# Nanobody mutations against a Hyphomicrobiales thioesterase

The target is a thioesterase from Hyphomicrobiales, possibly a single domain of it: MSKHPEPVVTAEELEDYIVREFSQAFRDGKVYHIEDLGPGFLTLRLDTNHTHLRPGGTVSGPTLFTLADLAAYYAIMAHIGLKGLSVTTSIHLDFMRKAAPGPLYATCTLLKLGKRLVVTSVAIKDAEDDLIAHGSLTYSIPPR

Starting nanobody (numbered sequentially, not by an antibody scheme): EVQLVESGGGLVQAGGSLRLSCVASGITVRTSTLAWYRQPPGNERDWVATITRNNIHYADSVKGRFTVSRDNAKNTLYLQMNSLEPEDTATYYCWDNAGEIWGQGTLVTVSS

The two are predicted to dock like this:
Amino acid sequence: MSKHPEPVVTAEELEDYIVREFSQAFRDGKVYHIEDLGPGFLTLRLDTNHTHLRPGGTVSGPTLFTLADLAAYYAIMAHIGLKGLSVTTSIHLDFMRKAAPGPLYATCTLLKLGKRLVVTSVAIKDAEDDLIAHGSLTYSIPPR
Amino acid sequence: EVQLVESGGGLVQAGGSLRLSCVASGITVRTSTLAWYRQPPGNERDWVATITRNNIHYADSVKGRFTVSRDNAKNTLYLQMNSLEPEDTATYYCWDNAGEIWGQGTLVTVSS
Repeated sequence: MSKHPEPVVTAEELEDYIVREFSQAFRDGKVYHIEDLGPGFLTLRLDTNHTHLRPGGTVSGPTLFTLADLAAYYAIMAHIGLKGLSVTTSIHLDFMRKAAPGPLYATCTLLKLGKRLVVTSVAIKDAEDDLIAHGSLTYSIPPR
Repeated sequence: EVQLVESGGGLVQAGGSLRLSCVASGITVRTSTLAWYRQPPGNERDWVATITRNNIHYADSVKGRFTVSRDNAKNTLYLQMNSLEPEDTATYYCWDNAGEIWGQGTLVTVSS
């Protein structure tokens, strides 16, 4: 059985790094927040605004993909160190429910933290704890 | 068939208050995920607030000034708008998440 790795940084350290190194991603405001960080997982909250919505009023698929991808990216950095060098190699996401505007919570769980490959699962839930989307994401990481 | 009918819009002075109503049929307001949107003149619809069974969420621009509530007996959703500003001028829409159904809208004009 895989062991649950311990985080190597705090949530505060990770958020400070992200804001500093990726500041252009926040031109329209800081909408991603680390909700929780623990052994082998990270929960990222997205506070949706109008840019995240379809014309029909629900949260767009591209928004959900981005949230899932970022949750995994943050989770990986929290467990291997503050280097923005991991690269997404695949994303598979199943959409379960229409998501209304409001907060969304993506919990990424590290299923395998290898030397070069990380396998994760992500569950996106709303504030009612309803499952919005679920999937698997893989990343390549630099040698440690 | 889901129908949403907004009312209560009108002209109000800056700093004033209005309460909008959205009467629903074909859904149960108590358990539905519903929202208020607004469309300023010449602009796209903007999200204002969402109410779910157990939670209410507001856009930053209206927090502290706007309050969503419901009357389950009347199957009605309310938007109480206080401390109105000219930037709040818009057509306000009630919206149902499950059906992606819009009401007809009610116009709110805030004069300086």

All structures and binding outcomes here are computed predictions, not measurements.

## CDR contacts around target Ala100 and Glu128

The first candidate is H57Y/N97F/E100R, with the starting nanobody as the reference. In CDR2, His57 rests against target Gly102 and Pro103. In CDR3, Asn97 lies against target Ala100, while Glu100 forms a salt bridge with target Arg54, hydrogen-bonds to Thr58 and touches Lys98. The candidate is predicted to bind far worse, and the model cannot place it reliably. Putting an arginine beside the target's Arg54 and Lys98 probably turns attraction into repulsion, though the other mutations may contribute.

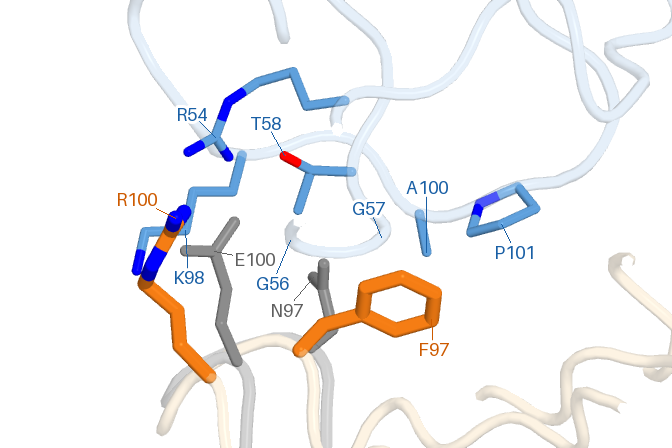
E100R and N97F, overlaid on the earlier design's pose near target Arg54, Thr58, Lys98 and Ala100, with old side chains gray, new ones orange and target residues blue. Throughout, dashed lines are the polar contacts of just the one model drawn; the text goes by what most predictions agree on, which may be fewer bonds.

Next is T33W/N55P/H57W. Thr33 in CDR1 only grazes target Ala100, Asn55 in CDR2 hydrogen-bonds to target Glu128 through both backbone and side chain, and His57 sits by target Gly102 and Pro103. This candidate ranks far worse, with no dependable binding mode. Proline lacks both the backbone NH and the side-chain amide of asparagine, and two tryptophans may be hard to accommodate.

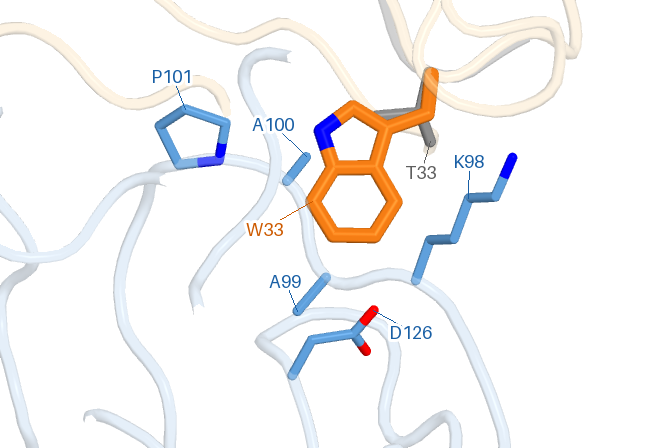
T33W, overlaid on the earlier design's pose near target Lys98, Ala99, Ala100 and Pro101.

R53K/N54H/N55D alters three consecutive CDR2 residues. Arg53 makes only marginal contact with target Glu128, whereas Asn54 and Asn55 both hydrogen-bond to it. By the model, the result is much less likely to bind, and its position is uncertain. One plausible cause is Asp55, which brings a negative charge up to the target's glutamate.

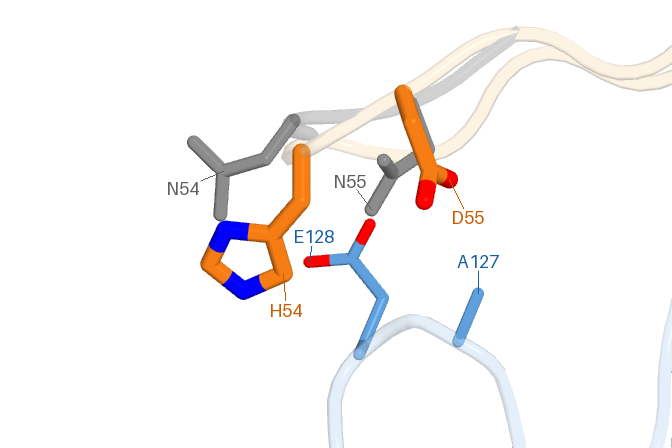
N55D and N54H, overlaid on the earlier design's pose beside target Ala127 and Glu128.

T52K/R53N/N97K changes both CDR2 and CDR3. Thr52 hydrogen-bonds to target Glu128, Arg53 skims the same residue, and Asn97 touches target Ala100. The candidate is predicted to bind better and becomes the reference. Lys52 forms salt bridges with target Asp126 and Asp130 while lying along Glu128, and Asn53 remains peripheral. Lys97 keeps the Ala100 contact and adds hydrogen bonds involving the backbone of target Lys98. The binder's Asn54 loses its hydrogen bonds to Glu128 and Asn55 loses its backbone one, but His57 gains one. Reaching the two aspartates may outweigh these losses, although this comparison cannot separate the mutations.

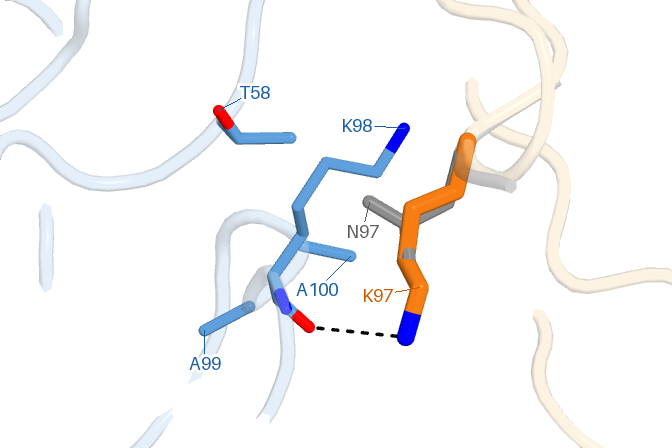
N97K beside target Thr58, Lys98, Ala99 and Ala100.

## The target's backbone and charged side chains

In T50L/N55D/A98E, the affected residues all make hydrogen bonds: Thr50 in CDR2 to the backbone of target Pro101, Asn55 to target Glu128, and Ala98 in CDR3, through its own backbone, to target Lys98. The candidate ranks far below the reference and has no well-defined placement. Asp55 again faces a like charge, which makes it a suspect, but neither Leu50 nor Glu98 can be excluded.

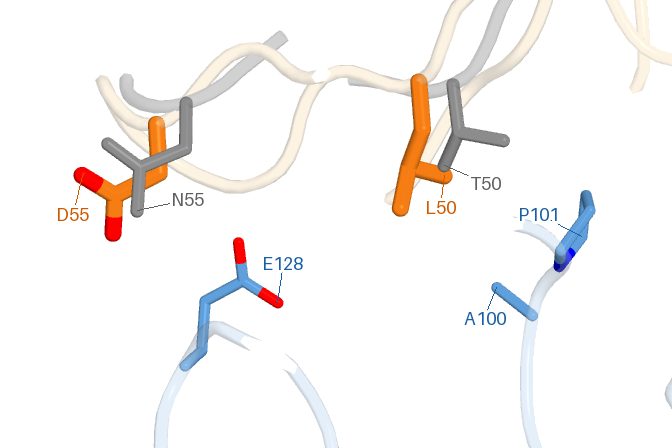
T50L and N55D near target Ala100, Pro101 and Glu128.

N53H/H57N/E100Q follows. Asn53 hardly reaches target Glu128, His57 hydrogen-bonds to it and touches Pro103, and the binder's Glu100 now pairs with both Arg54 and Lys98 of the target. Predicted binding is much worse, without a trustworthy complex. Glutamine has the shape of glutamate but cannot form its salt bridges, and the shorter Asn57 may fall short of the histidine's partners.

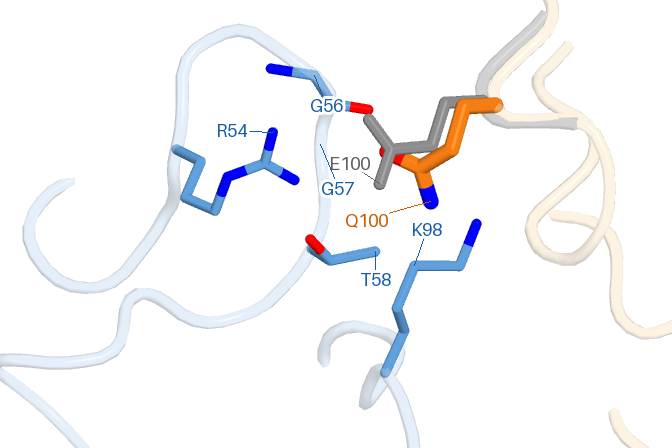
E100Q, overlaid on the earlier design's pose among target Arg54, Gly56, Thr58 and Lys98.

K52E/W95Y/E100L replaces Lys52, the partner of target Asp126 and Asp130, and Glu100, the partner of target Arg54 and Lys98. It also replaces Trp95 in CDR3, which hydrogen-bonds to the backbone of target Gly56 and covers Gly57, Thr58, Ala100 and Pro101. The model finds this candidate far less likely to bind and settles on no clear orientation. Both charge pairings are removed and the large indole is exchanged for a smaller ring, so any of the three could be responsible.

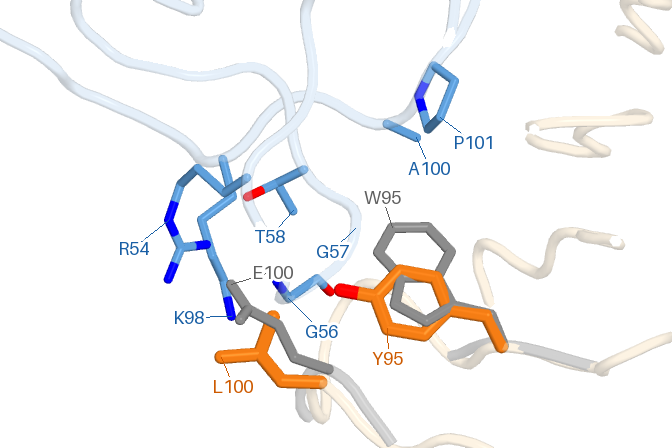
W95Y and E100L, overlaid on the earlier design's pose near target Arg54, Gly56, Gly57, Thr58, Lys98 and Pro101.

A98S is a single mutation at a residue whose backbone hydrogen-bonds to target Lys98. It ranks about level with the reference, which stays in place. Ser98 makes the same bond, and its hydroxyl finds no new partner. A contact made through the backbone probably depends little on which of these small side chains is present.

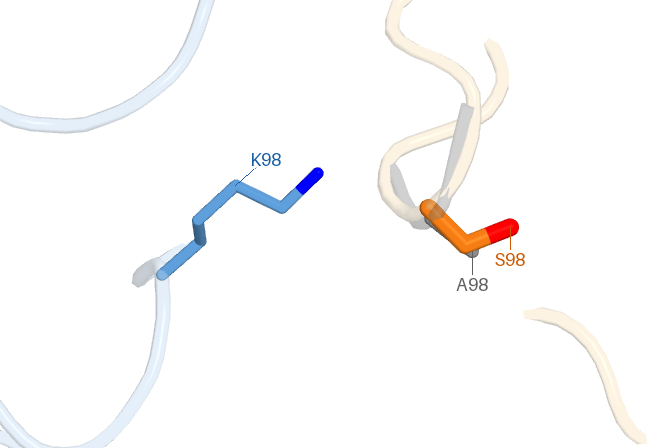
A98S next to target Lys98.

## CDR2 and the Asp126–Asp130 stretch

T50R/N53K/N55Q starts from Thr50 bonded to the backbone of target Pro101, Asn53 at the fringe of target Glu128, and Asn55 hydrogen-bonded to that glutamate. Predicted binding is essentially unchanged, so the reference stays. Arg50 keeps the Pro101 bond and forms a salt bridge with Glu128, while Lys53 forms one with target Asp130. However, Gln55 only leans on Glu128, and His57 also loses its hydrogen bond there. The gains and losses may cancel.

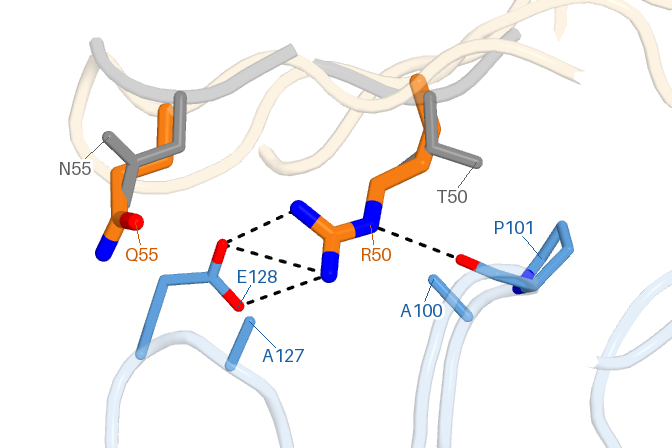
T50R and N55Q near target Ala100, Pro101, Ala127 and Glu128.

N53R puts the starting arginine back in place of an asparagine that scarcely meets target Glu128. This candidate is more likely to bind, by the model, and takes over as the reference. Arg53 now hydrogen-bonds to the backbone of Glu128 and forms a salt bridge with target Asp130. Its long, positive side chain appears to suit this acidic surface. It did little in the starting design, so its value probably depends on its surroundings, perhaps on the neighbouring Lys52.

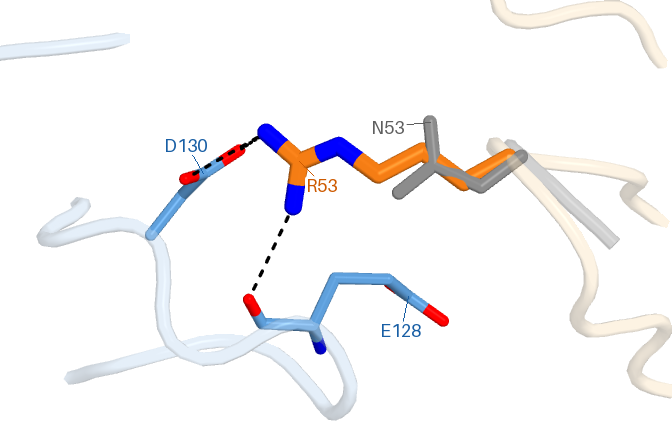
N53R beside target Glu128 and Asp130.

K52R/H57I/K97N changes the lysine that bridges target Asp126 and Asp130, the histidine that meets target Pro103 and Glu128, and the lysine that bonds to the backbone of target Lys98. It ranks much worse, and no reliable complex emerges. Ile57 cannot hydrogen-bond through its side chain, and Asn97 has less reach than lysine. Arg52 keeps the charge, but its broader tip might fit differently between the aspartates.

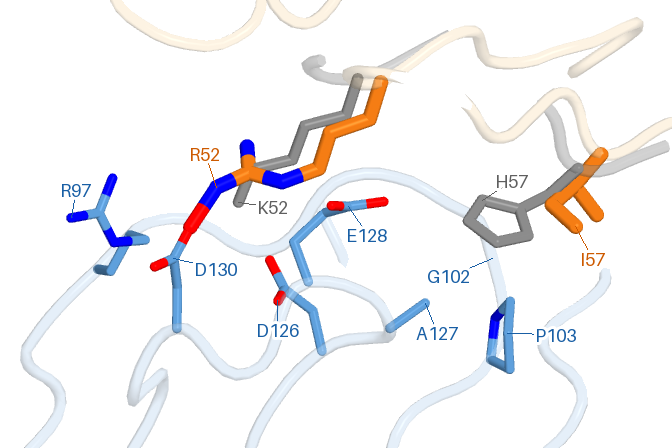
K52R and H57I near target Pro103, Asp126, Glu128 and Asp130.

## The Lys98–Pro103 loop and neighbouring Glu128

T50A/H57F/K97D involves three residues with polar contacts to the target: Thr50 to the Pro101 backbone, His57 to Glu128, and Lys97 to the Lys98 backbone. The candidate is predicted to bind far worse, with its placement unresolved. Neither alanine nor phenylalanine offers a side-chain hydrogen bond, and a short, charged aspartate may be a poor cover for target Ala100. Their separate effects are unknown.

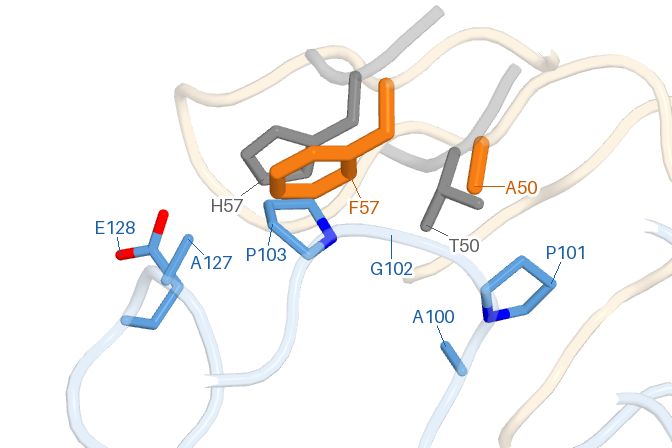
H57F and T50A near target Ala100, Pro101, Pro103 and Glu128.

H57Y is now tested alone, replacing the histidine that touches target Pro103 and hydrogen-bonds to Glu128. It ranks worse and is not kept. Tyr57 preserves both contacts and adds packing against target Ala127 and Glu128, but the binder's Arg53 loses its bond to the Glu128 backbone. The larger ring may shift CDR2, though the contacts do not fully explain the drop.

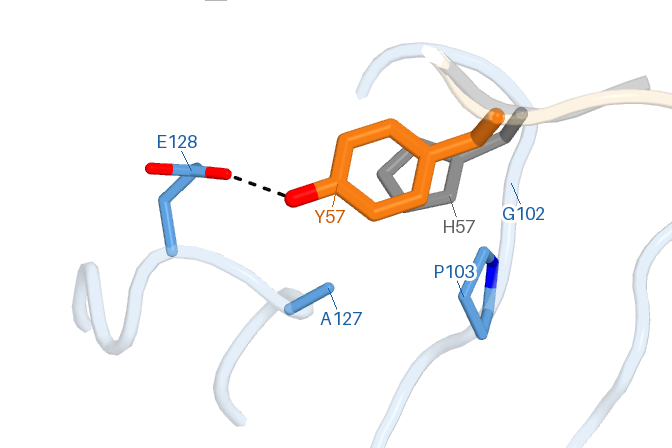
H57Y among target Gly102, Pro103, Ala127 and Glu128.

T50L/H57Y/K97F combines that mutation with changes at Thr50, bonded to the backbone of target Pro101, and Lys97, which bonds to the backbone of target Lys98 and touches Ala100. The combination is predicted to bind better and becomes the new reference. Leu50 trades the hydrogen bond for nonpolar contact with Ala100. Phe97 spreads over target Thr58, Lys98, Ala99 and Ala100, with its backbone bonded to Lys98. Tyr57 lies against target Ala127 and hydrogen-bonds to Glu128.

Elsewhere, the binder's Arg53 exchanges its bond to the Glu128 backbone for a salt bridge with that residue. Framework Asp46 and Trp47 gain contacts with target Asn49 and Thr48, respectively. Better nonpolar coverage around Ala100 is a plausible source of the gain. Yet Leu50, Tyr57 and Phe97 have each appeared in poorer candidates, so the benefit can be assigned only to the combination in this background.

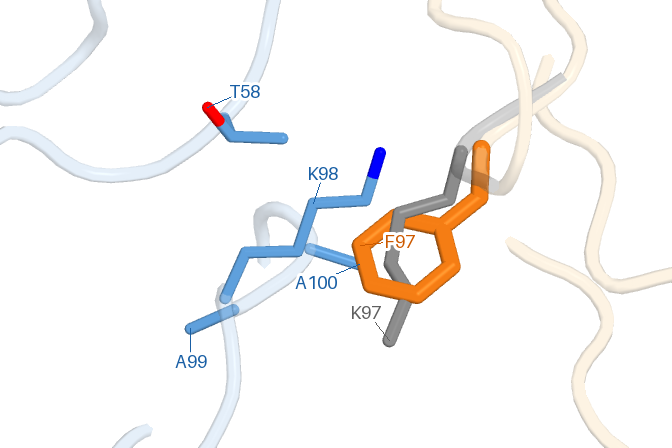
K97F beside target Thr58, Lys98, Ala99 and Ala100.

L50F/R53E/Y57F alters Leu50 on target Ala100, Arg53 paired with target Glu128 and Asp130, and Tyr57 hydrogen-bonded to Glu128. By the model it is much less likely to bind, and it has no convincing orientation. Glu53 would face two like charges, Phe57 lacks the tyrosine hydroxyl, and Phe50 may be too bulky.

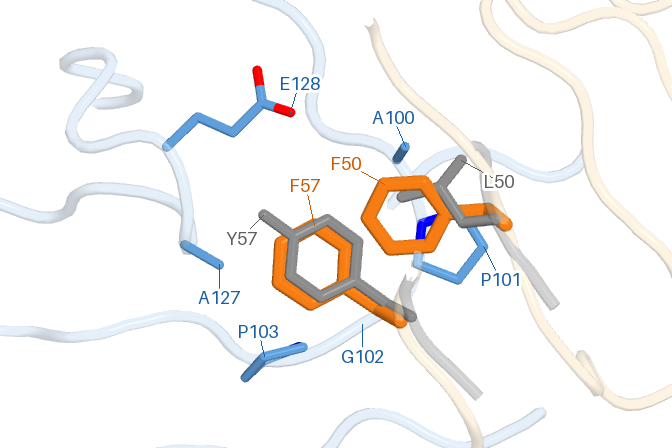
Y57F and L50F near target Ala100, Pro101, Ala127 and Glu128.

K52T returns the starting threonine to the position that bridges target Asp126 and Asp130. The candidate ranks far worse, and the reference keeps its lysine. Thr52 hydrogen-bonds to target Glu128 but reaches neither aspartate. The binder's Arg53 also loses both salt bridges, and Asn55 no longer packs against Glu128. This isolated mutation suggests that Lys52 both supplies charge pairs and holds its CDR2 neighbours in position.

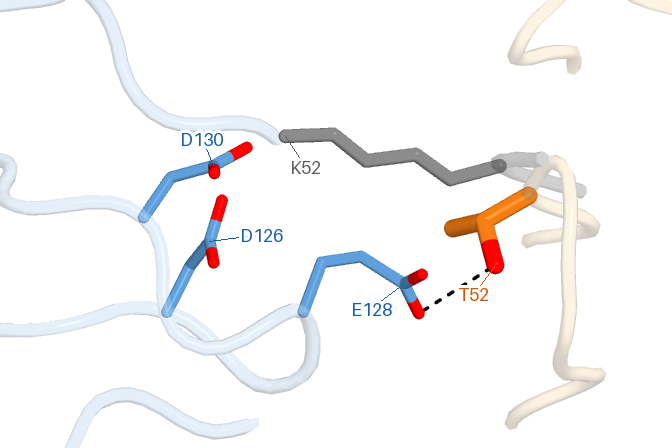
K52T beside target Asp126, Glu128 and Asp130.

## What the predictions favor for this target

The best design overall is the T50L/H57Y/K97F candidate, which differs from the start by T50L/T52K/H57Y/N97F. It ranks far better than the starting nanobody, and the model is confident in its interface.

Final sequence: EVQLVESGGGLVQAGGSLRLSCVASGITVRTSTLAWYRQPPGNERDWVALIKRNNIYYADSVKGRFTVSRDNAKNTLYLQMNSLEPEDTATYYCWDFAGEIWGQGTLVTVSS

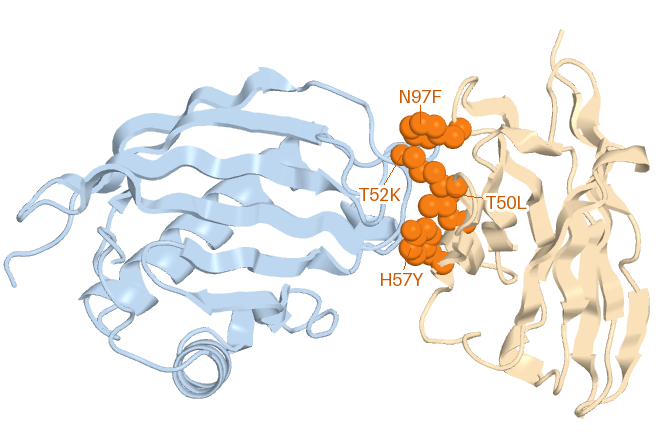
The whole final complex, with the target pale blue, the binder pale orange and side chains that differ from the start shown as orange spheres.

The predictions favor long, positive side chains facing target Asp126, Glu128 and Asp130. Binder Lys52 and Arg53 have the clearest support, since each is tested by a single mutation. Asn55 and Tyr57 add hydrogen bonds to Glu128, although tyrosine ranks below histidine when introduced alone. The target's Arg54 and Lys98 appear to call for the opposite charge, supplied by binder Glu100. Every candidate replacing it ranks far worse, though always with other mutations present.

Between these charged patches, the model favors nonpolar and aromatic coverage. Binder Leu50 and Phe97 meet target Ala100, and Trp95 spans target Gly57, Thr58 and Pro101 while bonding to the Gly56 backbone. Binder position 98 works through its backbone and accepts alanine or serine. Framework Tyr37, Glu44, Asp46, Trp47 and Trp102 extend the modelled interface, notably over target Thr48 to His50, Leu53 and Gly57, but are never mutated here.

The predictions argue against shortening Lys52 to threonine. More tentatively, because the evidence comes from combined mutations, they disfavor acidic residues at binder positions 52, 53 and 55, loss of the negative charge at 100, and side chains at 57 that cannot hydrogen-bond.